# Designing a nanobody against a bacterial cupin protein

The target is a cupin domain-containing protein from bacteria, possibly one domain of a longer chain.

Target sequence: MADACAFKWFNQTLCQVNGSVVRLGVFEGEYHWHKHDEDDEFFYVMEGTLYIDLEDRVVELLPGQGFVVPRTVVHRTRAPQRTSVLMVENAGIIPTGN

Its binding site is made of loops and neighbouring strands, which face a 120-residue nanobody.

Starting binder: QLQLVESGGGLVQAGGSMRLSCAASGTIDDYRMGWHRQAPGKQRELVARIIADYPKYDDSVKGRFTISRDNTKNTVYLQMNSLKVEDTAVYYCAAVDVYKLKNGDDYAYWGQGTQVTVSS

A model of the two together, with the target as the first chain:
């Protein structure tokens, strides 16, 4: 699709486990830099490749790999190609950050 | 190759203020920018750094110094307030492409430095 926005973001809550939710994200492009002051955020790549830009390094996640971004850590996610990601986070998280 | 040129240093009395500027030869949008300083006989140390609009400061300057950036002018600033004699140093601007971060403080580009001297 020639004009499929510079960033595509689909995010759907699949279920809740105790105080956490499991979400499916489908991303393509670069999200904005942000942080979550009260919430850790787990990312697990199902298909594609996710980059998590941190202040001091870039984390690359291939299918079957996961990473927790701890609360207060400034980060940006990038998916050069369409990437599906399982996420686990607090139910009250603000997805765009604090 | 990104070139960085600092300006704004000089002599200032303790308690005073000074603003440093770092002009880049190209776009800095995707760079982590930083200010470092080196006092005589000491190792170069980080003072402040910024990614996007998120600054981080060394404890010795928190509340007194403010790093900021203007991407439309490819310029980074360090506003220094409540200056102390121990802030005397050569101040260096530094940059690293955020796509190339590999662990730690690997800045790829450095300016020539600007002298800041704080007199009592």
């Amino acid at each position: 699709m020639a004009d499929a926005c510079a960033f595509k973001w689909f995010n759907q809550t699949l279920c809740q486990v105790n105080g956490s939710v499991v979400r499916l994200g489908v991303f393509e492009g670069e999200y904005h830099w942000h942080k979550h002051d009260e919430d850790d955020e787990f990312f697990y790549v199902m298909e594609g490749t996710l980059y998590i830009d941190l202040e001091d390094r870039v984390v690359e996640l291939l299918p079957g790999q996961g990473f927790v971004v701890p609360r207060t850590v400034v980060h940006r996610t990038r998916a050069p190609q369409r990437t599906s990601v399982l996420m686990v986070e607090n139910a009250g998280i603000i997805p765009t950050g604090n | 190759q990104l070139q960085l040129v600092e300006s704004g240093g000089g002599l200032v009395q303790a308690g005073g203020s000074m603003r440093l500027s770092c002009a880049a030869s190209g776009t800095i949008d995707d760079y982590r920018m930083g200010w470092h300083r080196q006092a005589p006989g000491k190792q170069r140390e980080l003072v402040a750094r910024i990614i996007a609009d998120y600054p981080k400061y060394d404890d010795s300057v928190k509340g007194r110094f403010t790093i900021s950036r203007d991407n439309t002018k490819n310029t980074v600033y360090l506003q220094m307030n409540s200056l102390k004699v121990e802030d005397t140093a050569v101040y260096y601007c530094a940059a690293v492409d955020v796509y190339k971060l590999k662990n730690g403080d690997d800045y790829a580009y450095w300016g020539q430095g600007t002298q800041v001297t704080v007199s009592s």

Numbering is sequential along each chain, not by an antibody scheme. Every structure here is computed, and every effect is estimated from a predicted interface rather than measured.

At the start, the binder's CDR2 loop covers a patch formed by target W33, H34, K35 and V74. Binder R32, R49 and K56 gather around target E55. CDR1 reaches target R76, while CDR3 meets target E30 and R78 and runs along the loop carrying D56 and R57. This design is the first running best.

## 1. D30Y and L101F

The mutant carrying D30Y and L101F is predicted to be a worse binder than the running best. In CDR1, D30 originally forms a salt bridge with target R76, and in CDR3, L101 rests against target D56 and R57. The mutant cannot be placed reliably on the target. Lost charge or added bulk could be responsible, and neither change is kept.

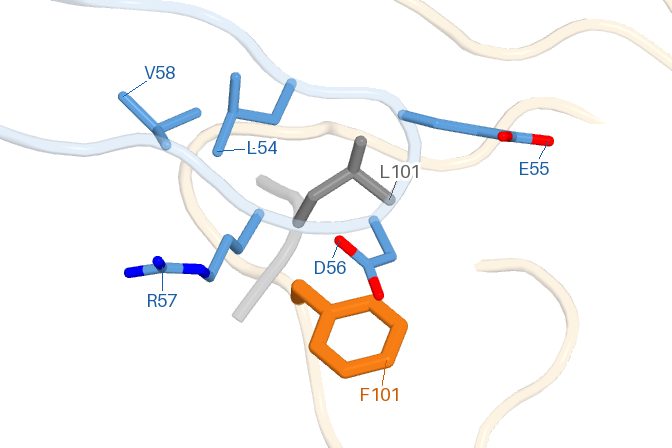
L101F beside target D56 and R57, with the old side chain gray, the new one orange and target residues blue. Each close-up shows one of several predicted models, with close polar atoms joined by dashes; some don't hold up in repeat predictions, and the text doesn't count them.

## 2. Y99F

Following Y99F, predicted affinity decreases relative to the running best. Y99, in CDR3, lies against target E30 and R78 and hydrogen-bonds to E30. Phenylalanine keeps the ring but lacks the hydroxyl, which suggests that a purely nonpolar side chain suits this charged patch poorly. The mutant's pose is uncertain, and the change is dropped.

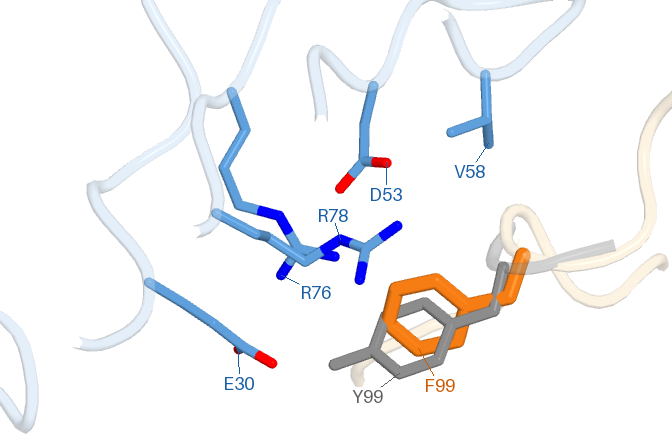
Y99F near target E30, R76 and R78.

## 3. N103S

With N103S in place, modelled binding is about the same as for the running best. N103, in CDR3, makes a backbone-to-backbone hydrogen bond with target D56, whereas serine only grazes D56 and R57. The contacts do not explain why losing that bond costs so little. The change is not carried forward.

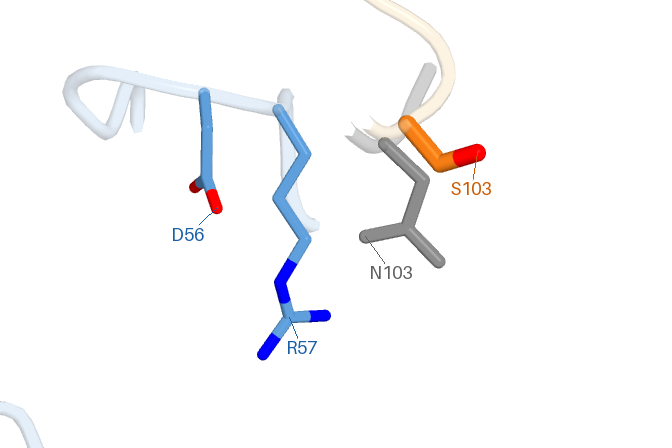
N103S beside target D56 and R57.

## 4. Y99E

With Y99E, predicted binding improves over the running best. Glutamate gives up tyrosine's hydrogen bond to target E30, but forms salt bridges with target R76 and R78 while still lying against R78. It also brings a negative charge close to target E30. Attraction to the arginines apparently outweighs that repulsion, and this mutant becomes the running best.

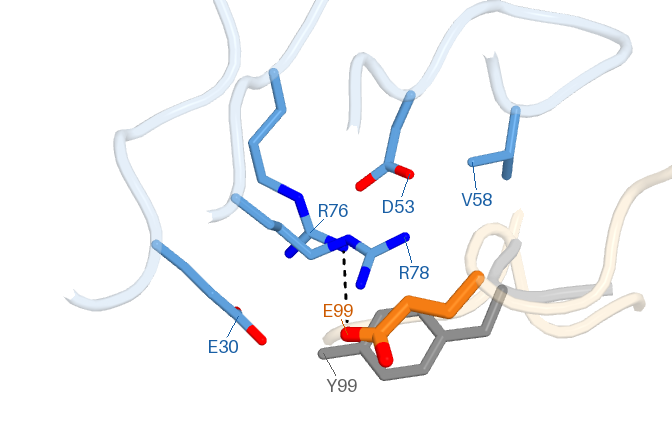
Y99E among target E30, R76 and R78.

## 5. G104Y

G104Y is predicted to make the binder no more or less sticky than the running best. Glycine at this CDR3 position hardly reaches target D56. Tyrosine packs against it, and binder N103 regains a backbone hydrogen bond to D56 that the running best lacks. The added contacts bring no evident benefit, and the change is set aside.

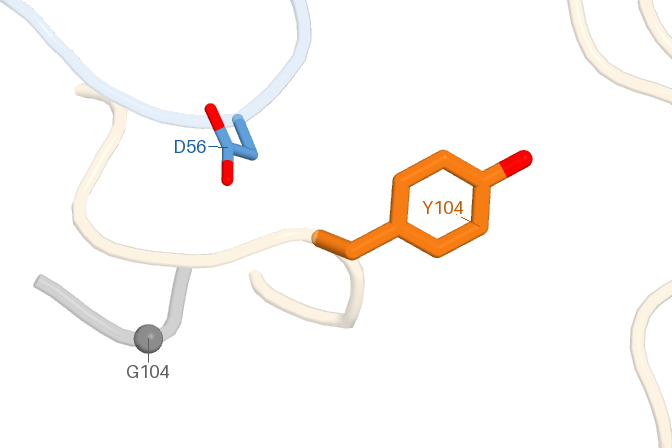
G104Y beside target D56, with the old binder laid onto the new pose.

## 6. L101I and Y107N

Swapped into the running best, L101I and Y107N leave computed binding essentially unaltered. L101 rests on target D56 and R57 and shares a backbone hydrogen bond with target V58. Isoleucine loses that bond but extends the packing to target E55. Position 107, also in CDR3, has no lasting target contact before or after. The changes could be individually neutral or could cancel, and the pair is not adopted.

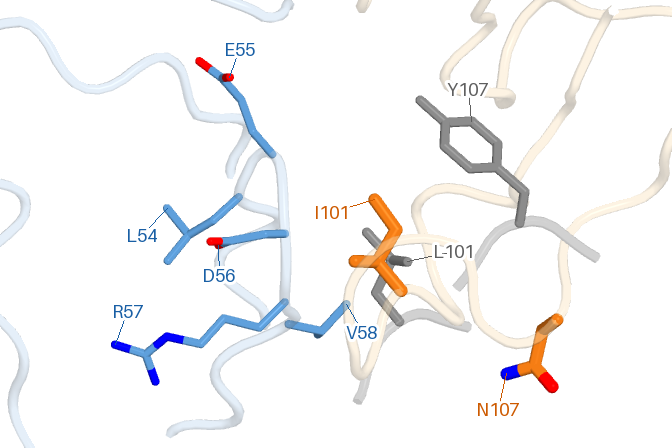
L101I and Y107N, with target L54 through V58.

## 7. Y54S

The Y54S mutant is predicted to be a far worse binder than the running best. Y54, in CDR2, spreads across target W33, H34, K35 and V74. Serine is probably too small to cover this surface, although the mutant gives no dependable pose to inspect. Tyrosine stays.

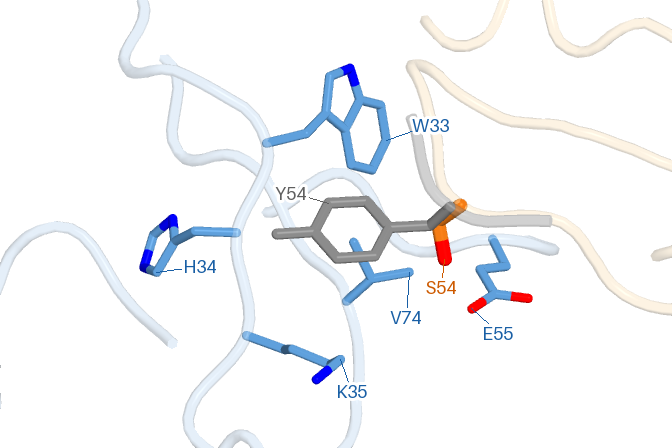
Y54S against target W33, H34, K35 and V74.

## 8. D105N

After D105N, expected affinity stays near that of the running best. D105, in CDR3, sits against target D56, while asparagine makes only glancing contact. Removing a negative charge beside an aspartate might seem helpful, but any relief may be small or offset by looser packing. D105 is retained.

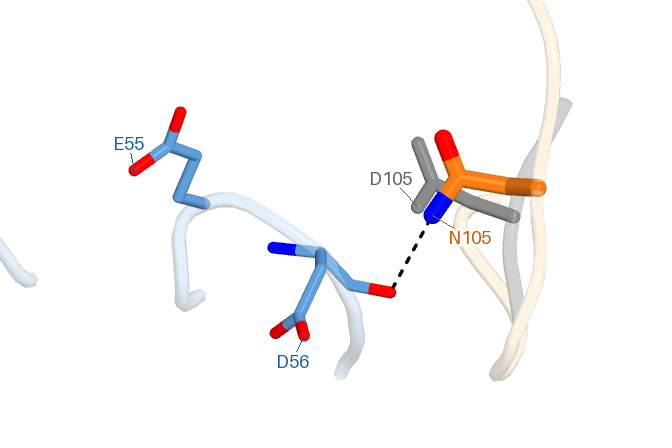
D105N near target E55 and D56.

## 9. D30W

With D30W in place, predicted binding is weaker than for the running best. Binder D30 pairs with target R76, despite lying near the like charge of target E30. Tryptophan merely brushes R76, and the backbone bond between binder L101 and target V58 also disappears. The salt bridge seems worth the nearby repulsion, so D30 stays.

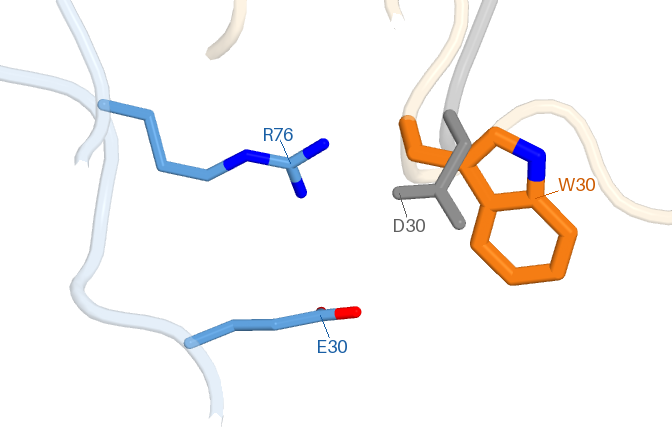
D30W beside target E30 and R76.

## 10. Y54R

With Y54R, modelled binding deteriorates against the running best. Arginine is long, but it replaces the aromatic ring that covers target W33, H34, K35 and V74 with a flexible, positive side chain. Poorer packing or repulsion from K35 could explain the loss, though the mutant's placement is uncertain. The change is discarded.

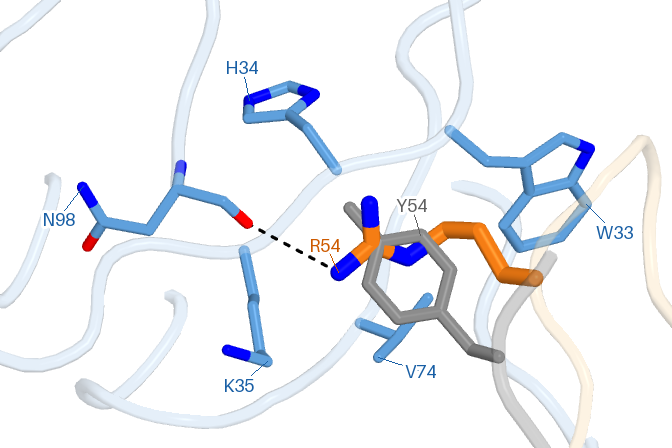
Y54R near target W33, H34, K35 and V74.

## 11. I51K

I51K is predicted to render the binder far less sticky than the running best. I51, in CDR2, nestles against target W33 and E55. Lysine could in principle pair with E55, but no reliable pose emerges. The likely cost is putting a charge where a branched, nonpolar side chain meets tryptophan. I51 remains.

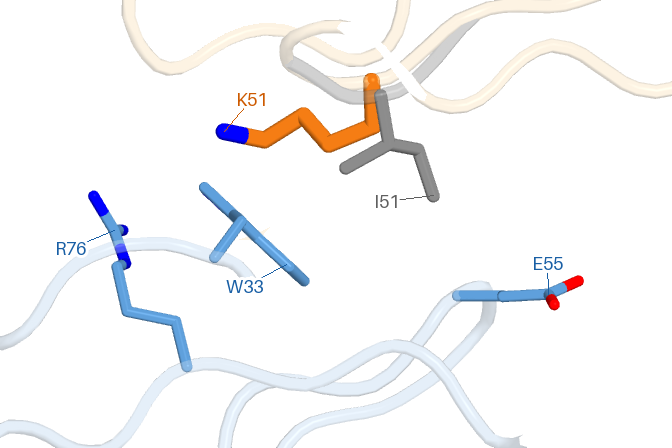
I51K near target W33, E55 and R76, with the mutant laid onto the earlier design's pose.

## 12. R49N and I51H

Introduced into the running best, R49N and I51H severely impair predicted binding. R49, in CDR2, lies against target E55 and forms a salt bridge that neutral asparagine cannot make. Histidine puts a polar ring where I51 meets target W33 and E55. The mutant has no trustworthy pose, and the damage cannot be divided between the changes. Both are dropped.

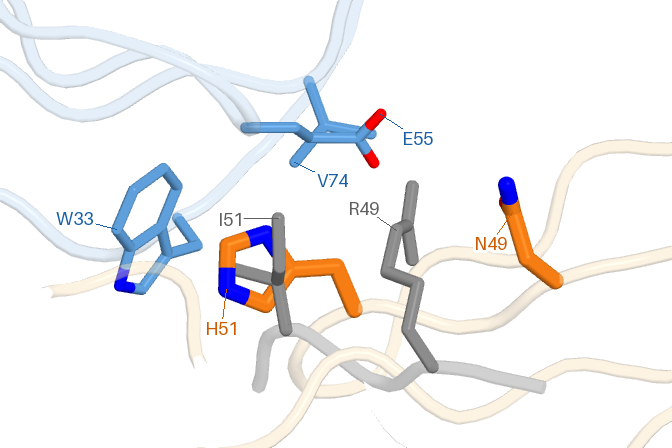
R49N and I51H, with target W33, E55 and V74.

## 13. N103G

The N103G mutant is predicted to be a better binder than the running best. In that design N103 only skims target R57, whereas glycine makes a backbone-to-backbone hydrogen bond with target D56. Glycine allows an unusually wide range of backbone angles, which may help CDR3 settle against the target loop. N103G joins Y99E in the running best.

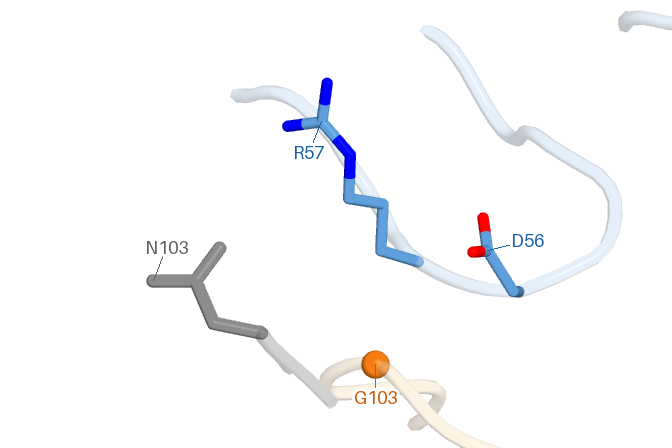
N103G beside target D56 and R57.

## 14. L101I

Following L101I, computed affinity increases relative to the running best. Isoleucine keeps the packing against target D56 and R57 and adds E55, while the backbone bond to target V58 is lost. Binder R49 also gains packing against E55. Branching nearer the backbone may fit this loop better, and the change is kept. Mutant 6 included Y107N and lacked N103G, and either difference could explain its neutral result.

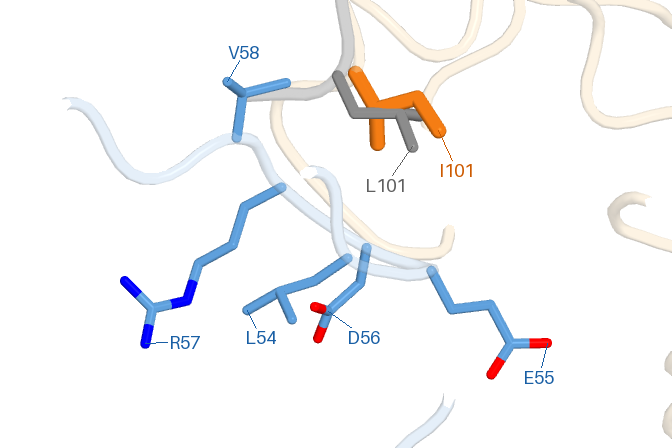
L101I along target L54 through V58.

## 15. V96I and G104Y

With V96I and G104Y in place, predicted binding is stronger than for the running best. Position 96, in CDR3, makes no persistent target contact as either residue. Y104 lies against target E55 and D56, where glycine scarcely met D56, although binder R49 and K56 lose their packing against E55. The ring may contribute, but G104Y alone was neutral in an earlier background, so neither change can take sole credit. Both are carried forward.

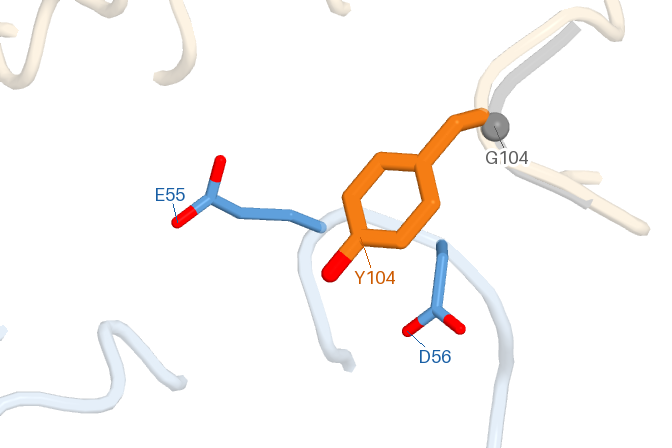
G104Y beside target E55 and D56.

## 16. Y54F

With Y54F, modelled binding holds steady against the running best. Phenylalanine covers target W33, H34, K35 and V74 just as tyrosine does. Taken with the serine and arginine mutants, this suggests that the ring matters and the hydroxyl is dispensable. The running best keeps Y54.

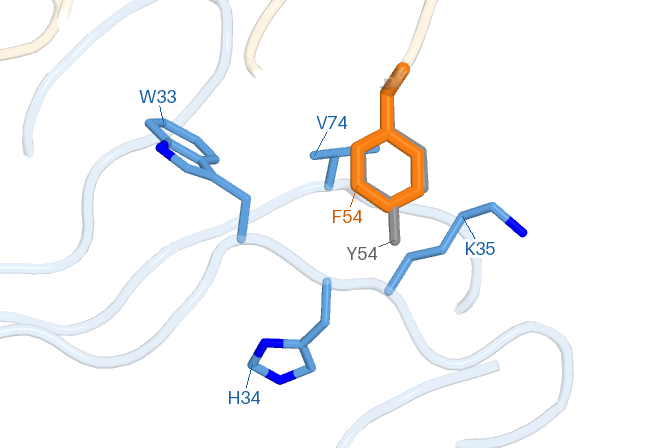
Y54F against target W33, H34, K35 and V74.

## 17. I101A

I101A is expected to make the binder far less sticky than the running best. Isoleucine spans target E55, D56 and R57, while alanine's methyl group hardly reaches D56 and R57. Even charged residues offer carbon surfaces for packing, and alanine is probably too short to use them. I101 stays.

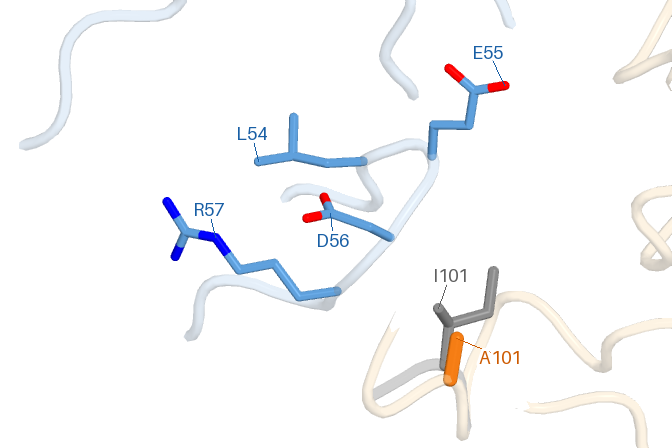
I101A beside target E55, D56 and R57.

## 18. E99Q and G103Y

Swapped into the running best, E99Q and G103Y greatly impair predicted binding. Glutamine lacks the charge behind E99's salt bridges to target R76 and R78. Tyrosine may crowd or constrain the backbone where G103 bonds to target D56. Either or both could be responsible, and the mutant cannot be positioned with confidence. Neither change is kept.

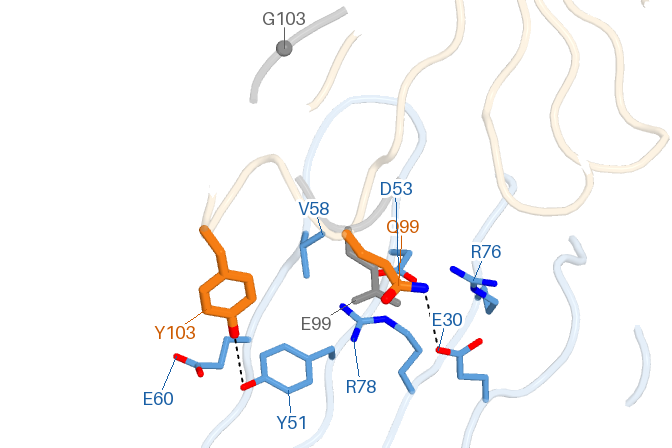
E99Q and G103Y, with target E30, R76 and R78.

## What the target wants from a binder

The best design overall is mutant 15, carrying V96I, Y99E, L101I, N103G and G104Y, all in CDR3. It is predicted to bind far better than the start, and its interface is modelled with confidence.

Final binder: QLQLVESGGGLVQAGGSMRLSCAASGTIDDYRMGWHRQAPGKQRELVARIIADYPKYDDSVKGRFTISRDNTKNTVYLQMNSLKVEDTAVYYCAAIDVEKIKGYDDYAYWGQGTQVTVSS

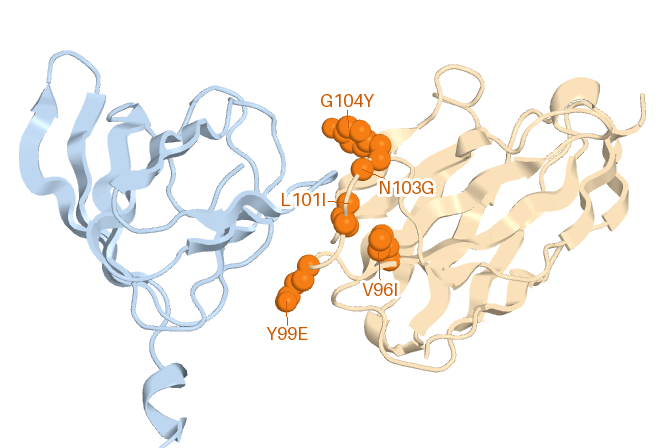
The final complex, with the target pale blue, the binder pale orange and side chains that differ from the start as orange spheres.

Around target W33, the predictions favor nonpolar cover: isoleucine at binder position 51 and tyrosine or phenylalanine at 54. Binder A52 and V98 also touch W33 but are untested. Facing target R76 and R78, the predictions favor the acidic binder residues D30 and E99, even with target E30 nearby. Binder R49 and K56 form salt bridges with target E55, and binder R32 hydrogen-bonds to its backbone, though no mutant isolates their contributions.

Along the target loop from E55 to R57, the predictions favor a branched isoleucine at binder position 101 and a flexible glycine at 103. Binder Y104 and I96 are supported only as a pair.

The predictions argue against shrinking binder residues 54 or 101, placing a positive charge at 51 or 54, and putting tryptophan at 30 or phenylalanine at 99, where acidic side chains pair with the target's arginines.